Designing a nanobody against a Burkholderiaceae OmpA family protein

An exposed protein surface that mixes acidic, basic and aromatic side chains poses a difficult chemical problem. Its polar groups are already well served by water, so a binder has to replace the hydrogen bonds it displaces while matching the local charge and shape. The site considered here is such a surface, formed mainly by strands and loops of an OmpA family protein from Burkholderiaceae.

The target sequence, which may be one domain of the protein: MLSTQIAFACVPSRNVDIYFAFDSAEISAAEFRRLADWALEQRKNYPNQQAIYLDGYAEEVESAPRALASRRASEVERLLVQLRFNSIPMETSAAVYRTGNVSNGKRVEVSLLPACPNDCCR

The starting nanobody: QVQLVESGGGSVQAGGSLRLSCAASGSISSLHIMGWFRQAPGKEREGVAALKVRSGRTYYANSVKGRFTVSLDNAKNTVYLQMNSLKPEDTALYYCAAREDTTIEPPPFEDMDYWGQGTQVTVSA

The predicted pose of the binder on its target:
Amino acid sequence: MLSTQIAFACVPSRNVDIYFAFDSAEISAAEFRRLADWALEQRKNYPNQQAIYLDGYAEEVESAPRALASRRASEVERLLVQLRFNSIPMETSAAVYRTGNVSNGKRVEVSLLPACPNDCCR
Amino acid sequence: QVQLVESGGGSVQAGGSLRLSCAASGSISSLHIMGWFRQAPGKEREGVAALKVRSGRTYYANSVKGRFTVSLDNAKNTVYLQMNSLKPEDTALYYCAAREDTTIEPPPFEDMDYWGQGTQVTVSA
Repeated sequence: MLSTQIAFACVPSRNVDIYFAFDSAEISAAEFRRLADWALEQRKNYPNQQAIYLDGYAEEVESAPRALASRRASEVERLLVQLRFNSIPMETSAAVYRTGNVSNGKRVEVSLLPACPNDCCR
Repeated sequence: QVQLVESGGGSVQAGGSLRLSCAASGSISSLHIMGWFRQAPGKEREGVAALKVRSGRTYYANSVKGRFTVSLDNAKNTVYLQMNSLKPEDTALYYCAAREDTTIEPPPFEDMDYWGQGTQVTVSA
């Protein structure tokens, strides 16, 4: 199943970054609350949603960082399902930050892409 | 093969604006990241702004946040860089770049697969 369709991008995705402790894929209570609060606010503001992308990251110095990145993305996916976002397509990826433009690469970058019709498609 | 063609460079006074365009052609369905880099004389090339094609998520160098905006027109396969509140330190050769989807995805400004030839932006005091 290949998606070759690029949807209208009328507004950048809505984004939040969820952070993890070194060598861990466990989401803290504080980060879970941040994710939950953010996600429910996005549902209120953008009831028509096309996709959620979960890009998991680890830093190069972490143990088995590609696998860790994958587990981080999966944990965020699991929590979004618990928050009833399972009706929206969710896609995960995993990568390793080597040296970079980010101060903390122990994270999942969550991107919620609004669908038309909504206020960004006018 | 992907070809990237920049346009829109020129000279402007400080405080002015310019809009750069980068038209992509060829086998572009595999592109995952598109963006802009710049290189001033005597300096290393640095990432300026980039976006993920699939989601539209954007990334900016700290020196340009709030002043520059990257965007994509999917119908024209063209990425834009709107540059506002230009400063003399923005003077550089600006390059469009693109990266294909990979199994190991580097940070947004690393390991670009395709590069344009560059367009000059000159900002005078």

All structures and binding effects described here are computed predictions, not measurements. Residues are numbered sequentially along each chain, without an antibody numbering scheme.

The starting nanobody makes most of its contacts through CDR2, its second binding loop, where Lys52, Arg54 and Arg57 form salt bridges to acidic residues on the target's strands. In CDR3, Glu110 and Asp111 pair with target Arg98. Each variant is made from the running best, initially this design, and compared with it.

1. Arg54Gly/Tyr59Leu alters CDR2, where Arg54 rests against target Tyr53 and forms salt bridges with target Asp55 and Glu91, and Tyr59 hydrogen-bonds to target Glu109. The variant ranks lower and is set aside. The model cannot place it reliably on the target. Glycine lacks the charge and leucine the hydroxyl that served these acidic partners, so either loss could be responsible.

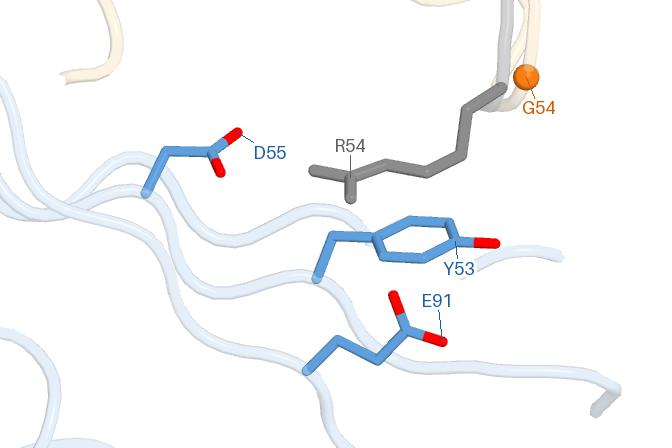
Arg54Gly is laid onto the earlier pose, with the old side chain in gray, the new residue in orange, and target Tyr53, Asp55 and Glu91 in blue. Only one of the repeated predictions is pictured each time, with dashes for its possible hydrogen bonds; some don't hold up in repeat predictions, and the text doesn't count them.

2. Ser55Ala/Glu110Asp changes a CDR2 serine that lies against target Tyr53 and a CDR3 glutamate paired with target Arg98. This is a better predicted binder, and it becomes the running best. The pose shifts, with Ala55 still against the tyrosine and Asp110 making no steady contact. Alanine may suit an aromatic neighbor because it has no hydroxyl to strip of water, but the effects of the two mutations are not separated.

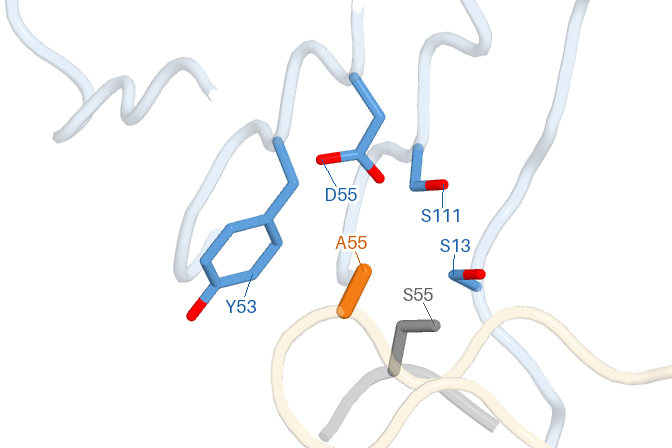
Ser55Ala is shown with target Ser13, Tyr53, Asp55 and Ser111.

3. Gly56Ala adds a methyl group to a CDR2 residue that only grazes target Pro12 and Ser13. The ranking is about the same, and glycine stays. Ala56 makes a backbone hydrogen bond to target Ser13. Such a bond needs no side chain, so the methyl seems tolerated without adding much.

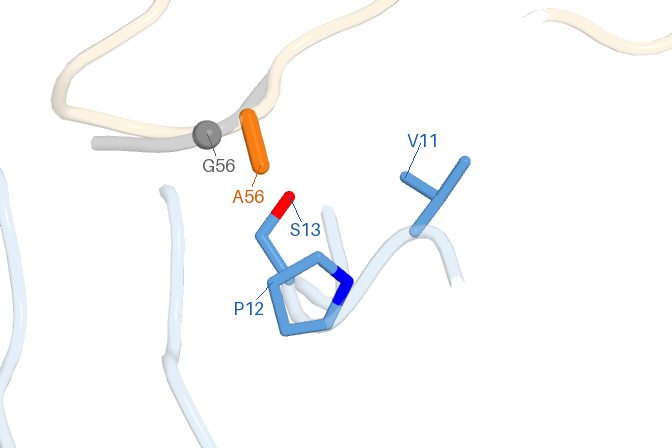
Gly56Ala appears beside target Val11, Pro12 and Ser13.

4. Arg54Asn/Asp111Tyr replaces the CDR2 arginine, which in the current pose leans on target Tyr53, and the CDR3 aspartate paired with target Arg98. By the model, this variant is far less likely to bind, and it is dropped. No dependable pose emerges. Asparagine lacks arginine's reach and charge, and tyrosine cannot form a salt bridge, so both loops may lose their hold.

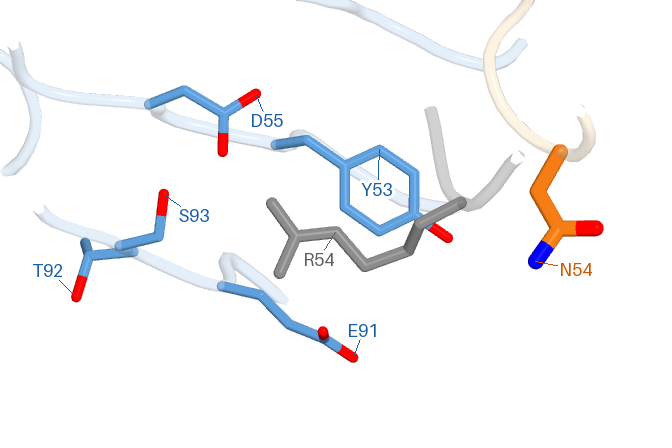
Arg54Asn is drawn with target residues including Tyr53, Asp55 and Glu91.

5. Arg54Ser/Asp111Phe changes the same residues, which contact target Tyr53 and Arg98 respectively. It ranks far lower, leaving the running best in place. Again the binding geometry is uncertain. The result fits a need for charge at one or both positions, without telling us which.

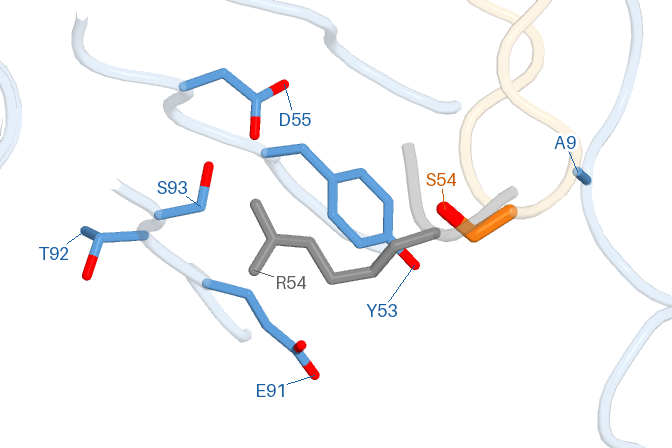
Arg54Ser is seen with target residues including Ala9, Tyr53, Asp55 and Glu91.

6. Arg57Asn/Thr103Ile involves both loops. In CDR2, Arg57 lies against target Asn15 and Glu109 and forms salt bridges with Asp17 and Glu109, though it also sits near the like charge of target Arg107. In CDR3, Thr103 shares a backbone hydrogen bond with target Val96. The variant is expected to be a much weaker binder and is discarded. Its position on the target is unresolved. Loss of the salt bridges is a plausible cause, although isoleucine may contribute.

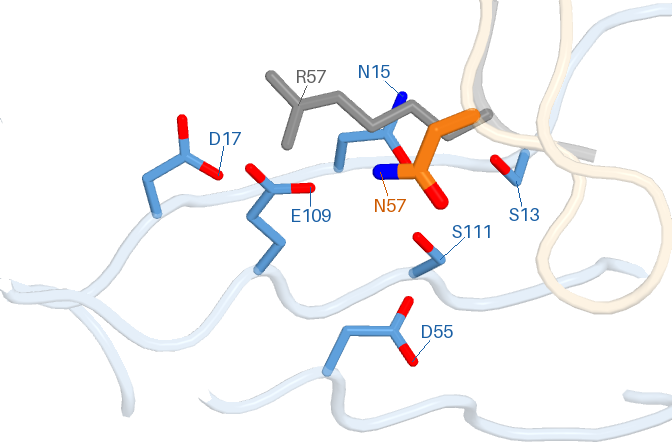
Arg57Asn is laid onto the earlier pose, among target residues including Asn15, Asp17 and Glu109.

7. Arg57Gln/Pro106Gly replaces the same partner of target Asp17 and Glu109, along with a CDR3 proline that brushes target Arg98 and Asn101. The result is a far poorer predicted binder, and neither mutation is kept. The model finds no convincing placement. Glutamine is longer than asparagine but equally neutral, which again suggests that the charge matters. Glycine could also loosen CDR3.

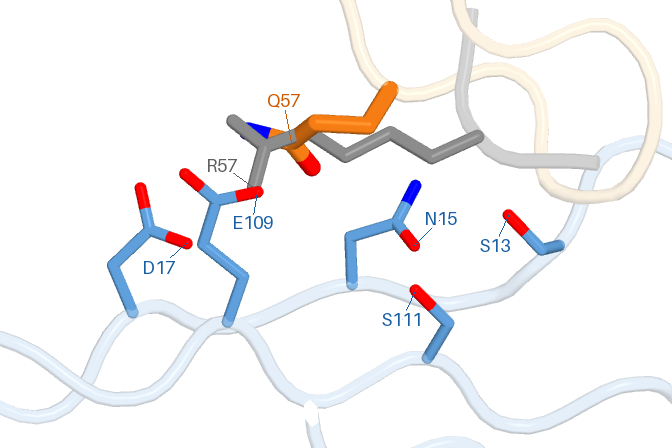
Arg57Gln is shown with target Ser13, Asn15, Asp17, Glu109 and Ser111.

8. Pro107Glu changes a CDR3 proline that rests on target Asn101. The variant ranks far higher and becomes the running best. In a shifted pose, Glu107 hydrogen-bonds to target Tyr97 and Ser103 and to the backbone of Val102 and Ser103. It also lies against target Asn101 and Val102, and its own backbone bonds to Asn101. Elsewhere, binder Arg57 is no longer close to target Arg107. This single mutation earns the credit, probably because a carboxylate can accept hydrogen bonds from the target loop in a way that proline's ring cannot.

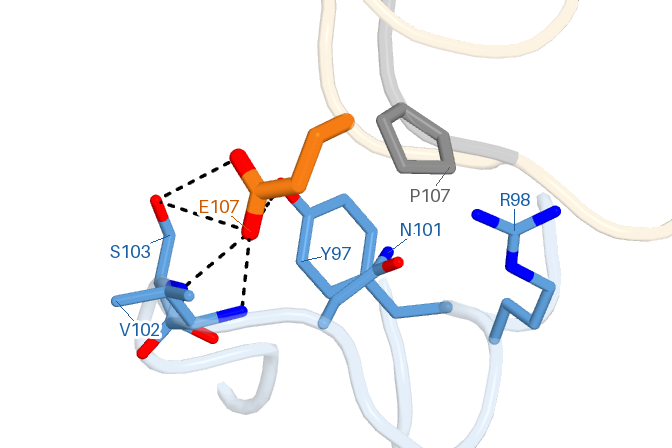
Pro107Glu appears with target Tyr97, Arg98, Asn101, Val102 and Ser103.

9. Arg54Lys/Thr58Ala returns to CDR2, where Arg54 now pairs with target Glu91 and Thr58 contacts target Pro12. The variant is expected to be a stronger binder, so both mutations are carried forward. Lys54 keeps the salt bridge and lies against target Tyr53, while Ala58 stays on the proline. Binder Arg57 stops packing against target Glu109, and binder Thr103 loses its backbone bond to target Val96. With gains and losses mixed, the contacts give no clear explanation.

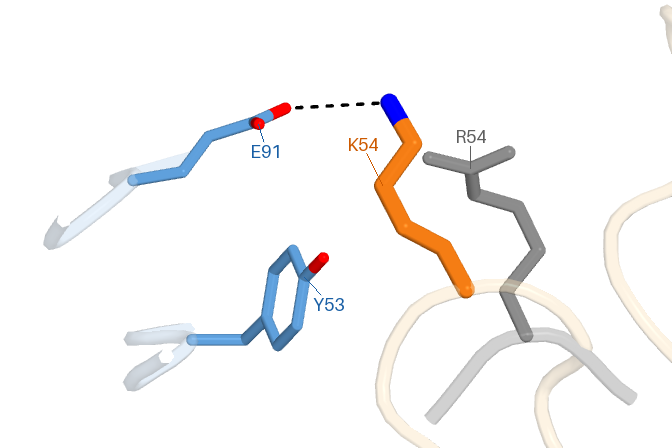
Arg54Lys is drawn beside target Tyr53 and Glu91.

10. Lys54Arg/Glu100Gly exchanges the lysine touching target Tyr53 and Glu91, and a CDR3 glutamate with no lasting target contact. Predicted binding is essentially unchanged, and the running best stands. Arg54 makes the same contacts as lysine, and Gly100 has no steady partner. The simplest reading is that both changes are close to neutral.

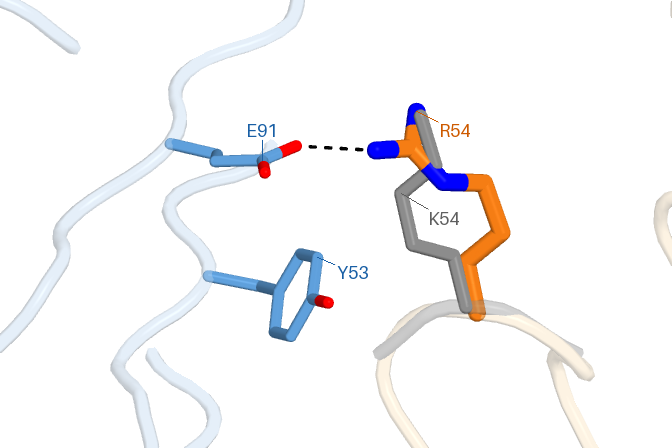
Lys54Arg is shown beside target Tyr53 and Glu91.

11. Lys54Leu/Ile104Trp replaces that same lysine and a CDR3 isoleucine lying against target Val96 and Arg98. The model makes this variant far less likely to bind, and it is set aside. Leu54 still touches target Tyr53 but cannot pair with Glu91. Trp104 keeps isoleucine's partners and reaches target Glu60, and binder Arg57 regains its packing against target Glu109. However, binder Glu105 loses its backbone bond with target Arg98, and binder Glu107 loses its bonds to target Tyr97 and the Ser103 backbone. The bulky ring may displace CDR3, the missing charge may weaken CDR2's hold, or both. Added packing need not compensate for lost polar interactions.

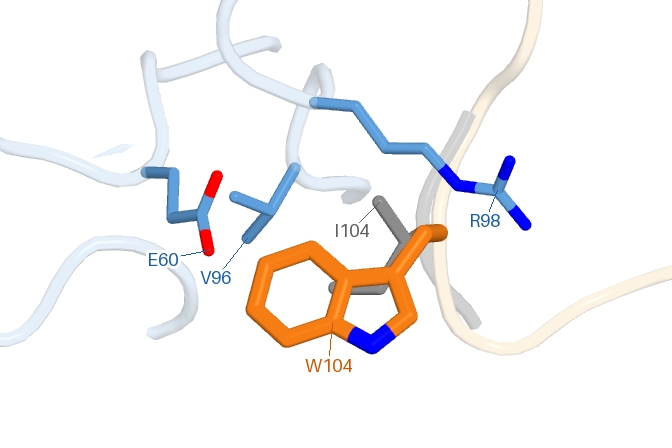
Ile104Trp is seen with target Glu60, Val96 and Arg98.

12. Lys54Arg alone changes the residue contacting target Tyr53 and Glu91. It ranks about level with the running best, and lysine is retained. Arg54 lies against the tyrosine, this time without the salt bridge, so a long cationic side chain may matter more than one fixed ion pair. Because this reversal costs little, the gain in variant 9 probably owes more to Thr58Ala.

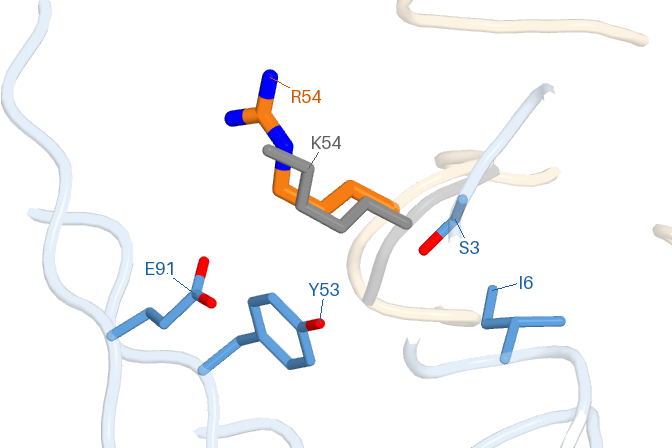
Lys54Arg appears with target Ser3, Ile6, Tyr53 and Glu91.

13. Leu31Phe/Lys54Arg combines the same exchange with one in CDR1, where Leu31 has no steady target contact. The variant is neither a better nor a poorer predicted binder to any clear degree, and is not adopted. Arg54 touches target Tyr53 and pairs with Glu91. Phe31 finds no lasting partner, which probably explains why its ring adds nothing evident.

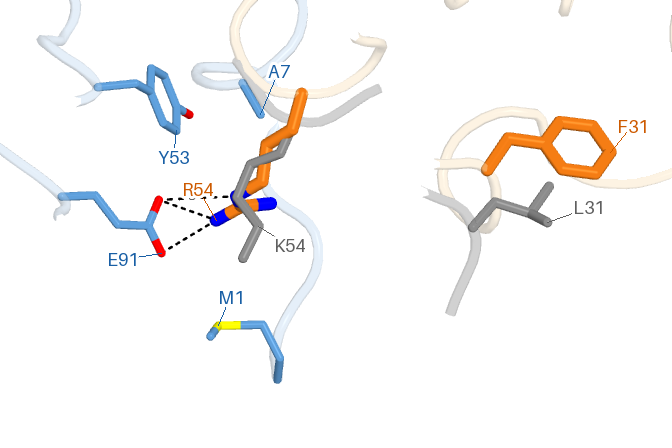
Leu31Phe/Lys54Arg is drawn with target Met1, Ala7, Tyr53 and Glu91.

14. Thr103Ser/Asp110Glu alters CDR3, where Thr103 lightly contacts target Arg66, Ala95 and Val96, and Asp110 now forms a salt bridge with target Arg98. The ranking hardly moves, so the running best is unchanged. Ser103 makes a backbone hydrogen bond to target Arg66, and Glu110 keeps the salt bridge. Both mutations preserve the functional group, which may be why they are tolerated.

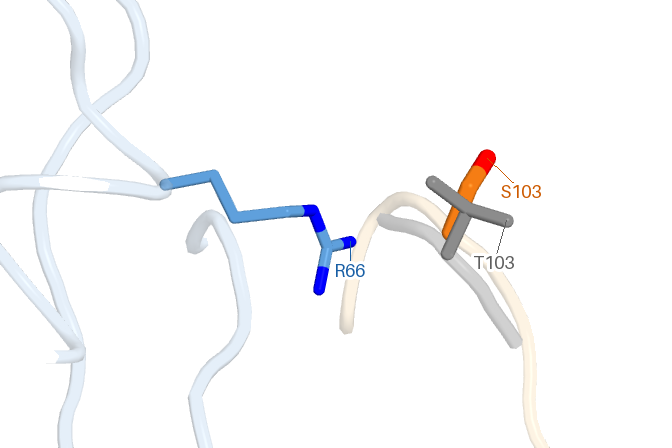
Thr103Ser is shown with target Arg66.

15. Ala55Asp changes the CDR2 alanine that rests against target Tyr53 and bonds through its backbone to target Ser13. A much weaker binder is expected, and alanine stays. No reliable pose is found. A likely reason is that the new carboxylate is costly to bury against the tyrosine and is repelled by nearby acidic groups, such as the target's own Asp55.

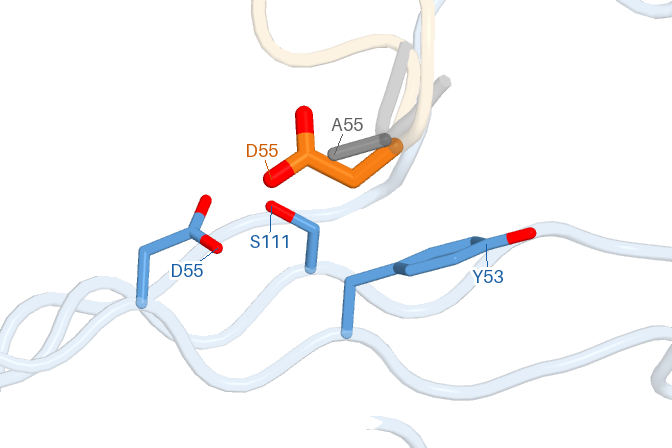
Ala55Asp is laid onto the earlier pose, with target Tyr53, Asp55 and Ser111.

The overall best is variant 9, which carries Arg54Lys/Ser55Ala/Thr58Ala/Pro107Glu/Glu110Asp. It ranks far higher than the starting design, and its interface is predicted with confidence.

Its sequence: QVQLVESGGGSVQAGGSLRLSCAASGSISSLHIMGWFRQAPGKEREGVAALKVKAGRAYYANSVKGRFTVSLDNAKNTVYLQMNSLKPEDTALYYCAAREDTTIEPEPFDDMDYWGQGTQVTVSA

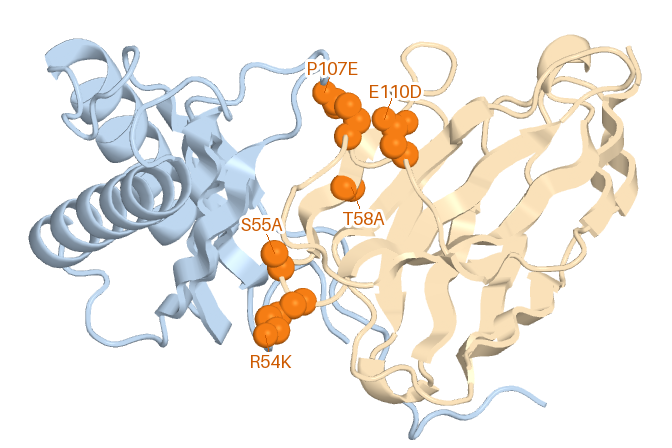
The whole final complex shows the target in pale blue and the binder in pale orange, with side chains that differ from the start as orange spheres.

For this target, the predictions favor a positive CDR2 facing the acidic strands. Binder Lys52 pairs with target Asp55 and Glu109, Lys54 with target Glu91, and Arg57 with target Asp17 and Glu109, while binder Tyr59 hydrogen-bonds to that same Glu109. Lysine and arginine serve about equally at position 54. Between these residues, small neutral ones suit the close approach: Ala55 against target Tyr53, glycine or alanine at 56 beside target Ser13, and Ala58 against target Pro12.

In CDR3, the predictions favor acidic side chains. The clearest case is Glu107, which hydrogen-bonds to target Tyr97 and the loop from Asn101 to Ser103. Binder Asp111 and either acid at 110 pair with target Arg98, while Ile104 and the backbone of Glu105 engage target Val96 and Arg98.

The predictions argue most directly against aspartate at binder position 55. They also disfavor neutral replacements at 54 or 57, aromatic residues at 111 and tryptophan at 104, although each of these is seen only alongside another mutation.